# Questions at an interface: a nanobody against thymidylate kinase

The target is thymidylate kinase from Rhodobacterales, an enzyme that helps make the building blocks of DNA. The binder is a nanobody of 114 residues, numbered here straight along its chain. Every effect described below rests on how a structure prediction model judges the interface, so structures and outcomes alike are computed, not measured.

Target sequence: MAGHFITFEGIDGSGKSTQARLLADALRAEGRDVVLTREPGGSKGADEIRRLLLEGDPDRWSAETEILLFTAARRDHLERLIEPALAAGKIVICDRFADSTRMYQGLSRGNLRAKVDALHALMIGREPDLTVLIDMDPATGLTRAKGRNGHEERFEDFGVELQAQMRAGFLALAEEFAPRFRLIDGARDMESVARDVMACLREALA

Starting nanobody sequence: QVQLVESGGGLVQVGGSLRLSCVVSGSSFSDNPVGWYRQAPGKRREMVADIDSDGETMYAGSVKGRFTISRDNAKKTSYLQMNNVKPEDTGVYYCRLDSYEPYWGQGTQVTVSS

Predicted structure:
């Protein structure tokens, strides 16, 4: 039986990493063979490139250079981990993939989407079978984090407008690629979101 | 080889506080999410709190507002601060690191007494 490639997408603070792990746990409890991974990274070469992307100031690289570095990391990740796992019939769950590059580099940095798509077609070629978009209102995420312990746990109020732009971009992408996207409301308790994610996966892979 | 060692468990009064620690060795700690799970007597292990590599946190509904997860990447350590504890918080607490596969600690017992 062929493997299944599942990606998680969403703005920061949406809980997508947690939900990807909970889905992997639930599938493993059902006896499925699951590989859980994330981008940038997931292979030795991709992890090295991840460090180049994440070190230093936010403007260390031009948008075009970031697109190249993300795509290179993704290429190595595919060759070393994702494609072999899929060929072995495994479920691959990946926290972020090409849709993140389409949004964070393609939308917000001078209309670079066409360059992202061209490189993807040339060097990557793979799309997910299912993309789970964990949607979150940026203000709700900040509110839920702020008051619990008297801490200021979030620094995102200066970035709320950027997060709103990225949220809108992901929602538009979900319409563009509607057949593979499933939208899940992330502004609920962790357990309710996880149940909907599993239901969504069962429906899509039936 | 990846090792996770929990500590800080023990006896605590209802309404009290306790801080658990999980020290990780043999892995790229800072690149990977850390979770805290608990297993109450006669129950399945459940996720209590989670913190990803960027510091974003999630909590089970049963502990929301009372527990705080944090991480110190320099010390390769995750903390679970447990405040206003209740009898139902009694159990063995495990930390978990997700790299390419899950790694678990041996667990630390927390007992909440009235």

How does the starting design sit? Its three binding loops (CDRs) and part of its framework lie over a surface of the target rich in arginine. In CDR1, the binder's Asp31 forms a salt bridge with the target's Arg50, while Pro33 rests against Arg21. In CDR2, Asp50 pairs with Arg21 and hydrogen-bonds to Thr18, and Met58 covers Thr18 and Met190. In CDR3, Asp98 also pairs with Arg21, Arg96 pairs with the target's Asp25, and Tyr100 touches Gly42 and Leu81. From the framework, Tyr37 hydrogen-bonds to Asp25 and Met47 fills in against Thr18, Leu22 and Met190.

Each round puts one or more substitutions into the parent sequence, the best design so far.

## Asp98 to Tyr

What if the acid at position 98, in the middle of CDR3, becomes a large aromatic? The substitution is expected to hurt badly, and the parent sequence stays as it is. Asp98 lies against the target's Arg21 and forms a salt bridge with it. The model finds no settled placement for Tyr98. A likely reason is charge: tyrosine cannot replace the acid's salt bridge to arginine.

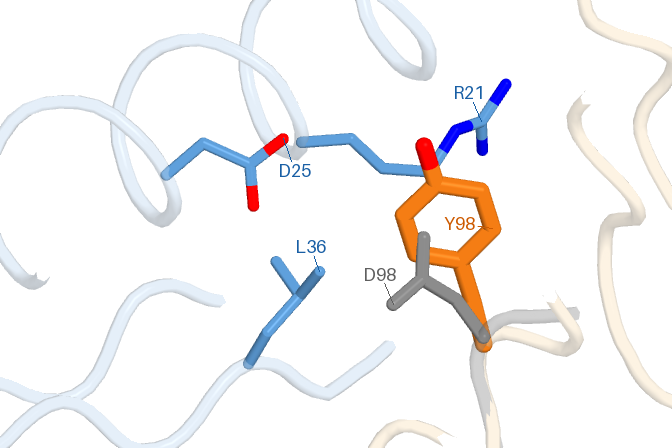
Close-up of Asp98 to Tyr, with the target's Arg21, Asp25 and Leu36; the old side chain is gray, the new one orange and the target's residues blue. These views use one predicted model apiece and draw its polar contacts as dashes; a bond that most other predictions lack is treated as absent in the text.

## Asp31 to Ser with Pro33 to Thr

Can CDR1 manage with two small polar residues, Asp31 to Ser and Pro33 to Thr? Together they are predicted to be very harmful, so neither is kept. Before the change, Asp31 pairs with the target's Arg50 and Pro33 rests on Arg21; afterwards neither new side chain is placed with confidence. Losing the negative charge at 31 probably matters, but this pair cannot show how the damage divides.

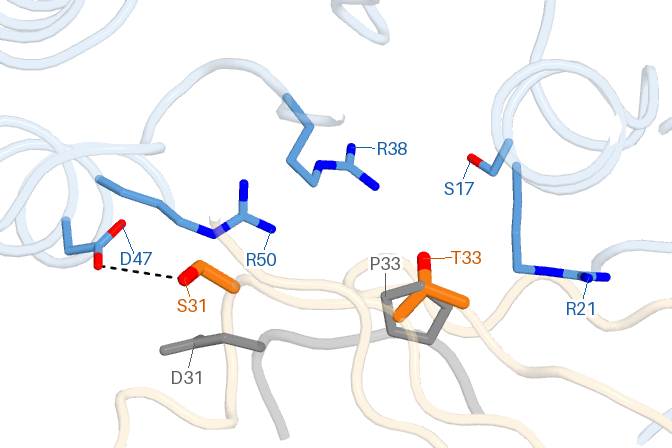
Close-up of Asp31 to Ser and Pro33 to Thr, with the target's Ser17, Arg21, Arg38, Asp47 and Arg50.

## Glu56 to Asn

Does Glu56, in CDR2, need its charge? It sits against the target's Asp12 and Gly13, hydrogen-bonding to the backbone of Gly13 but with another acid, Asp12, close by. The substitution Glu56 to Asn is predicted to be harmless, leaving the interaction about as strong as before, and the parent sequence is retained. Asn56 still touches Gly13 but no longer makes the hydrogen bond. Perhaps that loss is offset by relief from the neighboring negative charge.

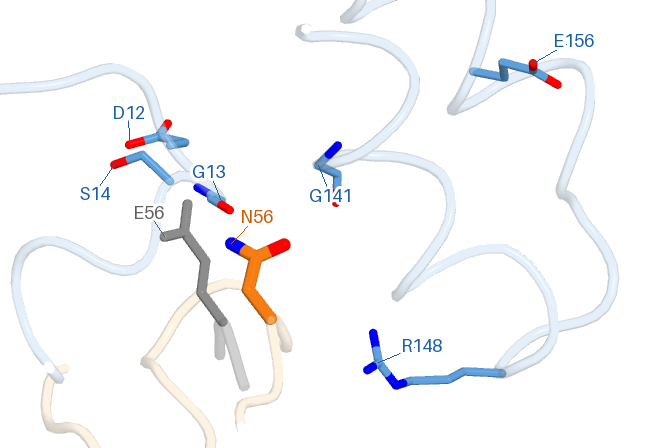
Close-up of Glu56 to Asn, with the target's Asp12, Gly13, Ser14, Gly141, Arg148 and Glu156.

## Val34 to Thr with Asp98 to Ser

If tyrosine is bulky at 98, what about something small, Asp98 to Ser, alongside Val34 to Thr in CDR1? The modelled interaction gets weaker, and the parent sequence stands. Val34 has only a slight contact with the target's Arg21, whereas Asp98 holds that arginine by a salt bridge. Neither replacement is confidently placed. Serine is small but uncharged, so the lost salt bridge is a plausible cause, though the two substitutions are not separated.

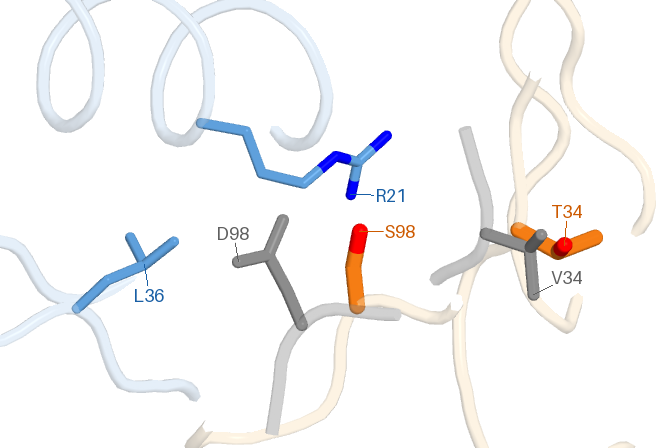
Close-up of Val34 to Thr and Asp98 to Ser, with the target's Arg21 and Leu36.

## Asp31 to Thr

What does Asp31 contribute when it is changed alone, to Thr? This single substitution is expected to hurt, and it is not carried forward. The salt bridge with the target's Arg50 disappears. Thr31 still leans on Arg50, and its backbone hydrogen-bonds to Arg38, but those contacts do not make up the difference. The simplest inference is that an uncharged side chain serves Arg50 less well than an acid does.

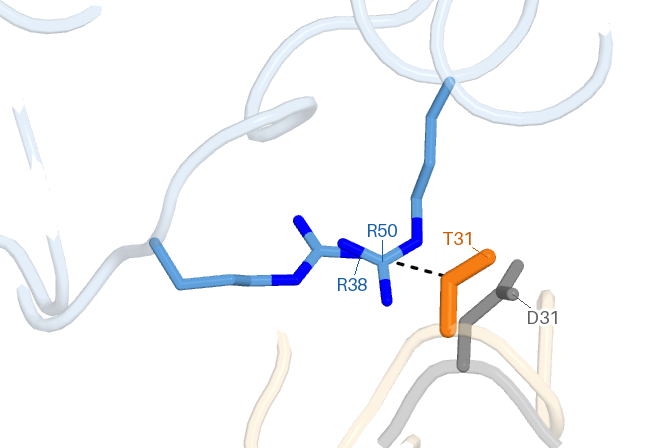
Close-up of Asp31 to Thr, with the target's Arg38 and Arg50.

## Ser53 to Asp with Tyr100 to Arg

Now put charge in two places: Ser53 to Asp in CDR2 and Tyr100 to Arg in CDR3. What follows? The pair is expected to help, and both substitutions enter the parent sequence. Ser53 had only a faint contact with the target's Arg50; Asp53 forms a salt bridge with it, while Asp31 gives up its own. At 100, the contacts with Gly42 and Leu81 give way to a hydrogen bond from the arginine side chain to the backbone of Gly42. An acid facing Arg50 makes sense by charge, but the gain belongs to the pair, not to either member.

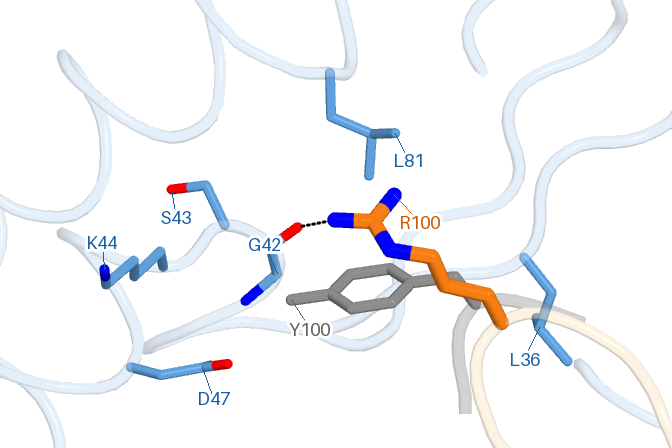
Close-up of Tyr100 to Arg, with the target's Leu36, Gly42, Ser43, Lys44, Asp47 and Leu81.

## Met58 to Tyr with Arg100 to Tyr

Would two tyrosines do better, Met58 to Tyr in CDR2 and Arg100 to Tyr in CDR3? The modelled interaction gets much weaker, and the parent sequence is unchanged. Met58 had been covering the target's Gly15, Thr18, Arg144 and Met190, and Arg100 had been bonded to the backbone of Gly42. Neither tyrosine settles into a confident position. The larger, more rigid ring may fit poorly where flexible methionine lay, but the round does not say which substitution costs more.

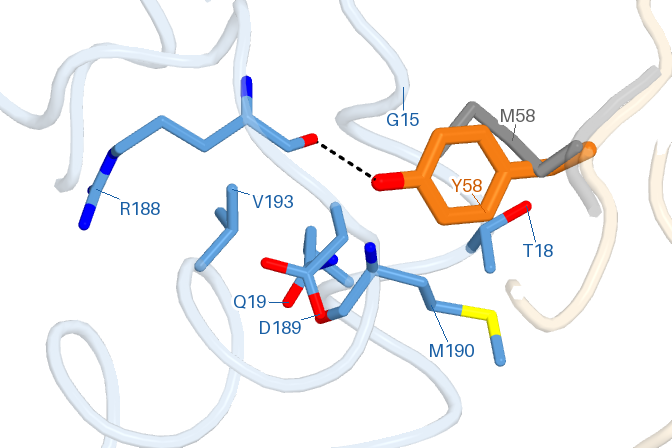
Close-up of Met58 to Tyr, with the target's Gly15, Thr18, Gln19, Arg188, Asp189, Met190 and Val193.

## Asp52 to Glu

Can an acid be swapped for a longer acid, Asp52 to Glu in CDR2? This substitution is predicted to be harmful and is left out. Asp52 hydrogen-bonds to the target's Ser17; Glu52 drops that bond and forms a salt bridge with Arg21 instead. On paper that looks like a fair trade, and the contacts do not clearly explain the loss. One hint is that the binder's Arg96 now comes close to the target's Arg28, where like charges should repel.

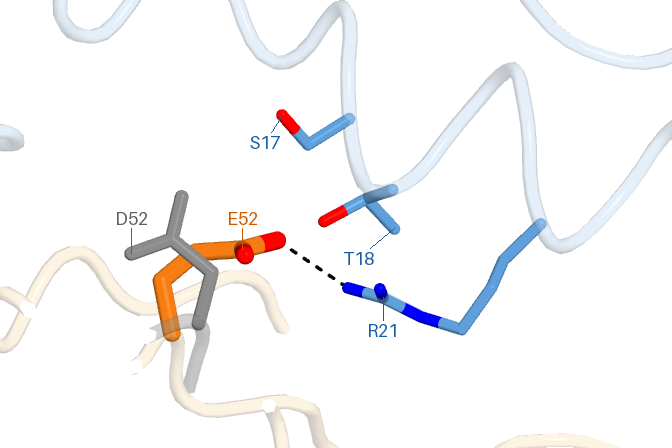
Close-up of Asp52 to Glu, with the target's Ser17, Thr18 and Arg21.

## Asp52 to Glu with Arg100 to Tyr

What if the same Asp52 to Glu is joined by Arg100 to Tyr? The result is predicted to be very harmful, a larger drop than Asp52 to Glu gave alone, and the parent sequence stays put. Glu52 again trades the target's Ser17 for Arg21. Tyr100 rests on Gly42 and hydrogen-bonds to Asp47, but loses the bond to the backbone of Gly42. Comparing the two rounds suggests that tyrosine at 100 adds to the damage, at least beside Glu52; a positive charge may simply suit the neighborhood of Asp47 better.

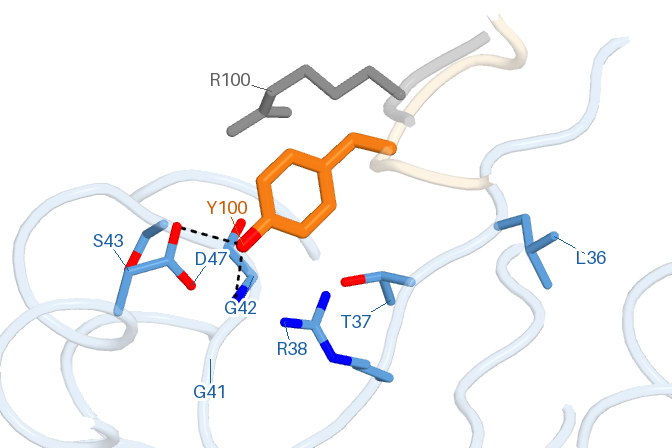
Close-up of Arg100 to Tyr, with the target's Leu36, Thr37, Arg38, Gly41, Gly42, Ser43 and Asp47.

## Pro102 to Glu

Near the end of CDR3, Pro102 only grazes the target's Arg28. What does Pro102 to Glu do? It is expected to help, and Glu102 joins the parent sequence. The new side chain forms a salt bridge with Arg28, a natural match of opposite charges. It also lies near the target's Asp25, a like charge, and the hydrogen bond from Asp52 to Ser17 is lost, yet the balance is favorable.

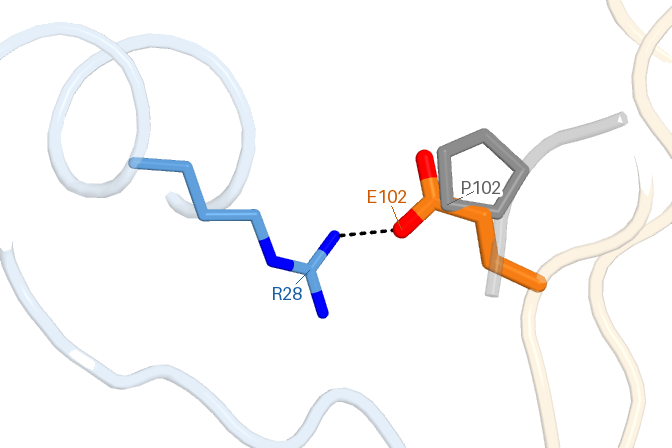
Close-up of Pro102 to Glu, with the target's Arg28.

## Glu102 to Tyr

Is it the charge at 102 that counts, or would any larger polar side chain serve? Test Glu102 to Tyr: the modelled interaction gets much weaker, and Glu102 stays. Tyr102 still hydrogen-bonds to the target's Arg28 but cannot form the salt bridge. Nearby, the binder's Tyr37 loses its hydrogen bond to Asp25, even as Asp52 regains its bond to Ser17. The loss of negative charge beside Arg28 is the likeliest reason.

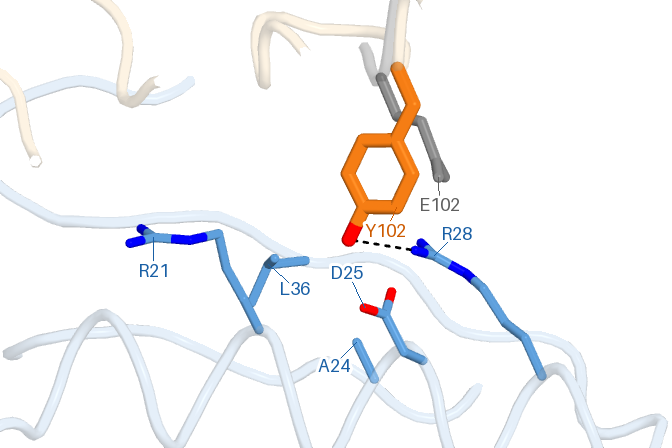
Close-up of Glu102 to Tyr, with the target's Arg21, Ala24, Asp25, Arg28 and Leu36.

## Tyr59 to Ile

What about the edge of the interface, with Tyr59 to Ile in CDR2? No real change is predicted, and the parent sequence keeps its tyrosine. Both side chains make only a marginal contact with the target's Met190. With so little at stake before or after, a neutral outcome is what one might expect.

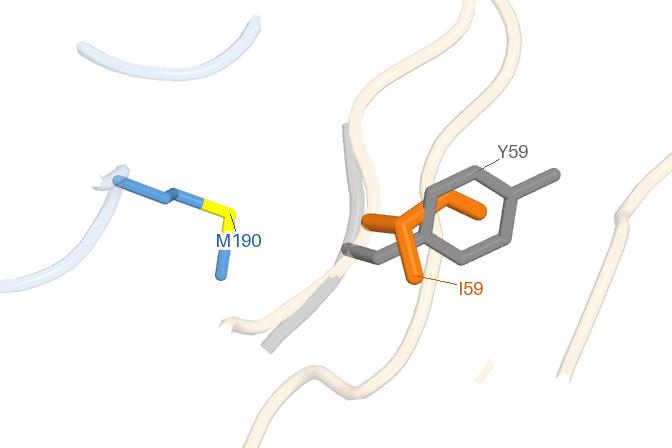
Close-up of Tyr59 to Ile, with the target's Met190.

## Glu56 to Arg

Position 56 took a neutral residue earlier; will it take a positive one, Glu56 to Arg? This substitution is expected to hurt, and it is not adopted. In the current parent sequence, Glu56 touches the target's Gly13 and Arg144 and hydrogen-bonds to the backbone of Gly15. Arg56 keeps only the contact with Gly13, although the binder's Asn32 gains a hydrogen bond to Arg38. Placing a positive charge near Arg144 is a plausible source of the trouble.

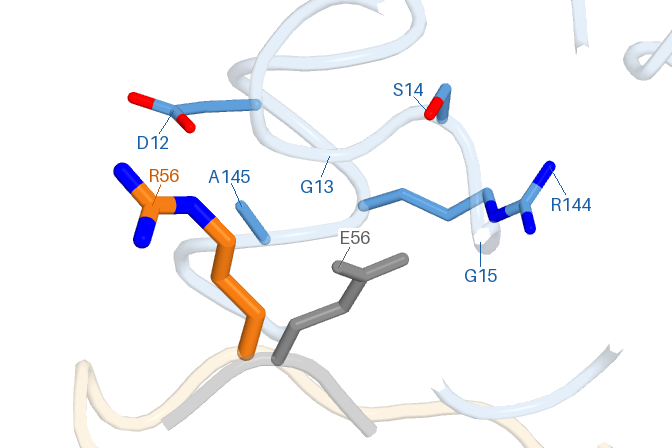
Close-up of Glu56 to Arg, with the target's Asp12, Gly13, Ser14, Gly15, Arg144 and Ala145.

## Asp98 to Tyr, again

The parent sequence now carries Asp53, Arg100 and Glu102. Does Asp98 to Tyr fare as it did in the starting design? No: this time it is expected to help, and Tyr98 is carried forward. The salt bridge with the target's Arg21 is given up, but the aromatic ring now rests on both Arg21 and Leu36, and the binder's Asp50 still pairs with Arg21. A broad ring can cover a greasy leucine in a way an acid cannot. Why the change works only now is not isolated; the altered surroundings are the obvious suspect.

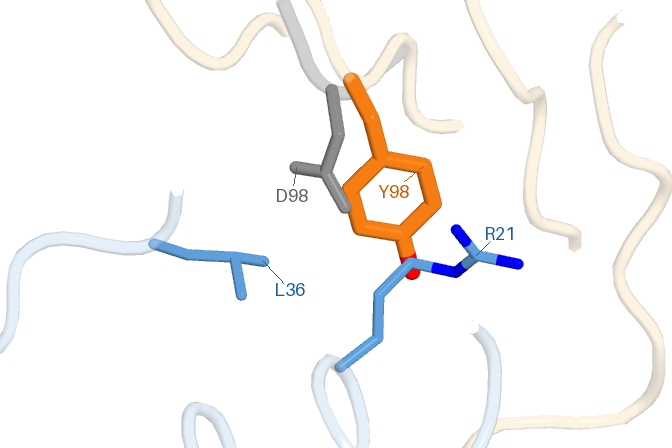
Close-up of Asp98 to Tyr in the later parent sequence, with the target's Arg21 and Leu36.

## Asp50 to Phe with Tyr98 to Asn

Finally, can the aromatic move across, with Asp50 to Phe in CDR2 and Tyr98 to Asn in CDR3? Together these are predicted to be very harmful, and both are dropped. Phe50 lies against the target's Ser17, Thr18 and Arg21 but loses Asp50's salt bridge with Arg21 and hydrogen bond to Thr18. Asn98 hydrogen-bonds to Arg21 but no longer reaches Leu36. With Asp50 gone, Arg21 has lost an acidic partner, a likely part of the cost, though the two effects remain tangled.

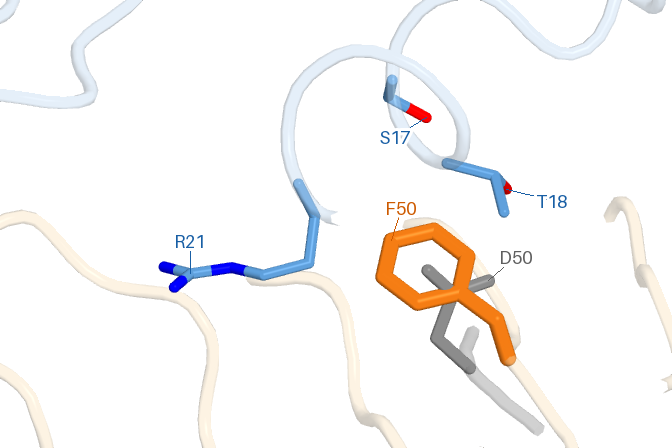
Close-up of Asp50 to Phe, with the target's Ser17, Thr18 and Arg21.

## The design that remains

The best design is therefore the parent sequence with Tyr98 in place. It differs from the start by Ser53 to Asp, Asp98 to Tyr, Tyr100 to Arg and Pro102 to Glu, and is predicted to be far better than the starting design.

Final nanobody sequence: QVQLVESGGGLVQVGGSLRLSCVVSGSSFSDNPVGWYRQAPGKRREMVADIDDDGETMYAGSVKGRFTISRDNAKKTSYLQMNNVKPEDTGVYYCRLYSREEYWGQGTQVTVSS

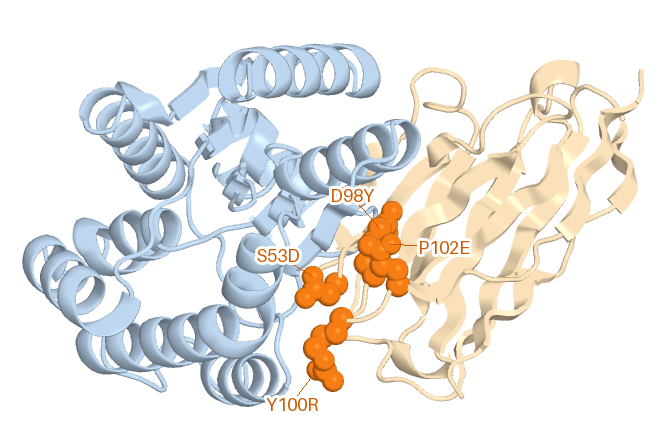
The whole final complex, with the target in pale blue, the binder in pale orange and the side chains that differ from the start as orange spheres.

## What this target wants from a binder

What, then, do the predictions favor? Above all, acids placed to meet the target's arginines. Asp50 serves Arg21, Asp53 serves Arg38 and Arg50, and Glu102 serves Arg28. The case is clearest at 102, where glutamate is favored over both proline and tyrosine in single substitutions. At 50 and 53 it is less certain, because each was changed only alongside another residue. Asp31 was favored over threonine in the starting design, but in the final model only its backbone bonds to Arg38, so its side chain may matter less now.

Positive charge has its place too: Arg96 pairs with the target's Asp25, and Arg100 with Asp47. Tyrosine at 100 is best avoided, although every test of that position included a second substitution.

Position 98 depends on context. Aspartate is favored over tyrosine in the starting design, and tyrosine over aspartate once the neighbors have changed. Small polar residues there appear only in losing pairs.

Around the target's Thr18 and Met190, Met58 offers flexible, greasy cover, and tyrosine is a doubtful replacement. Keep Asp52 rather than its longer cousin. At 56, glutamate or asparagine will do, but arginine should be avoided. Position 59 looks tolerant, at least of isoleucine. The broader lesson is to match charge first, cover greasy patches where they exist, and retest a rejected substitution when its surroundings change.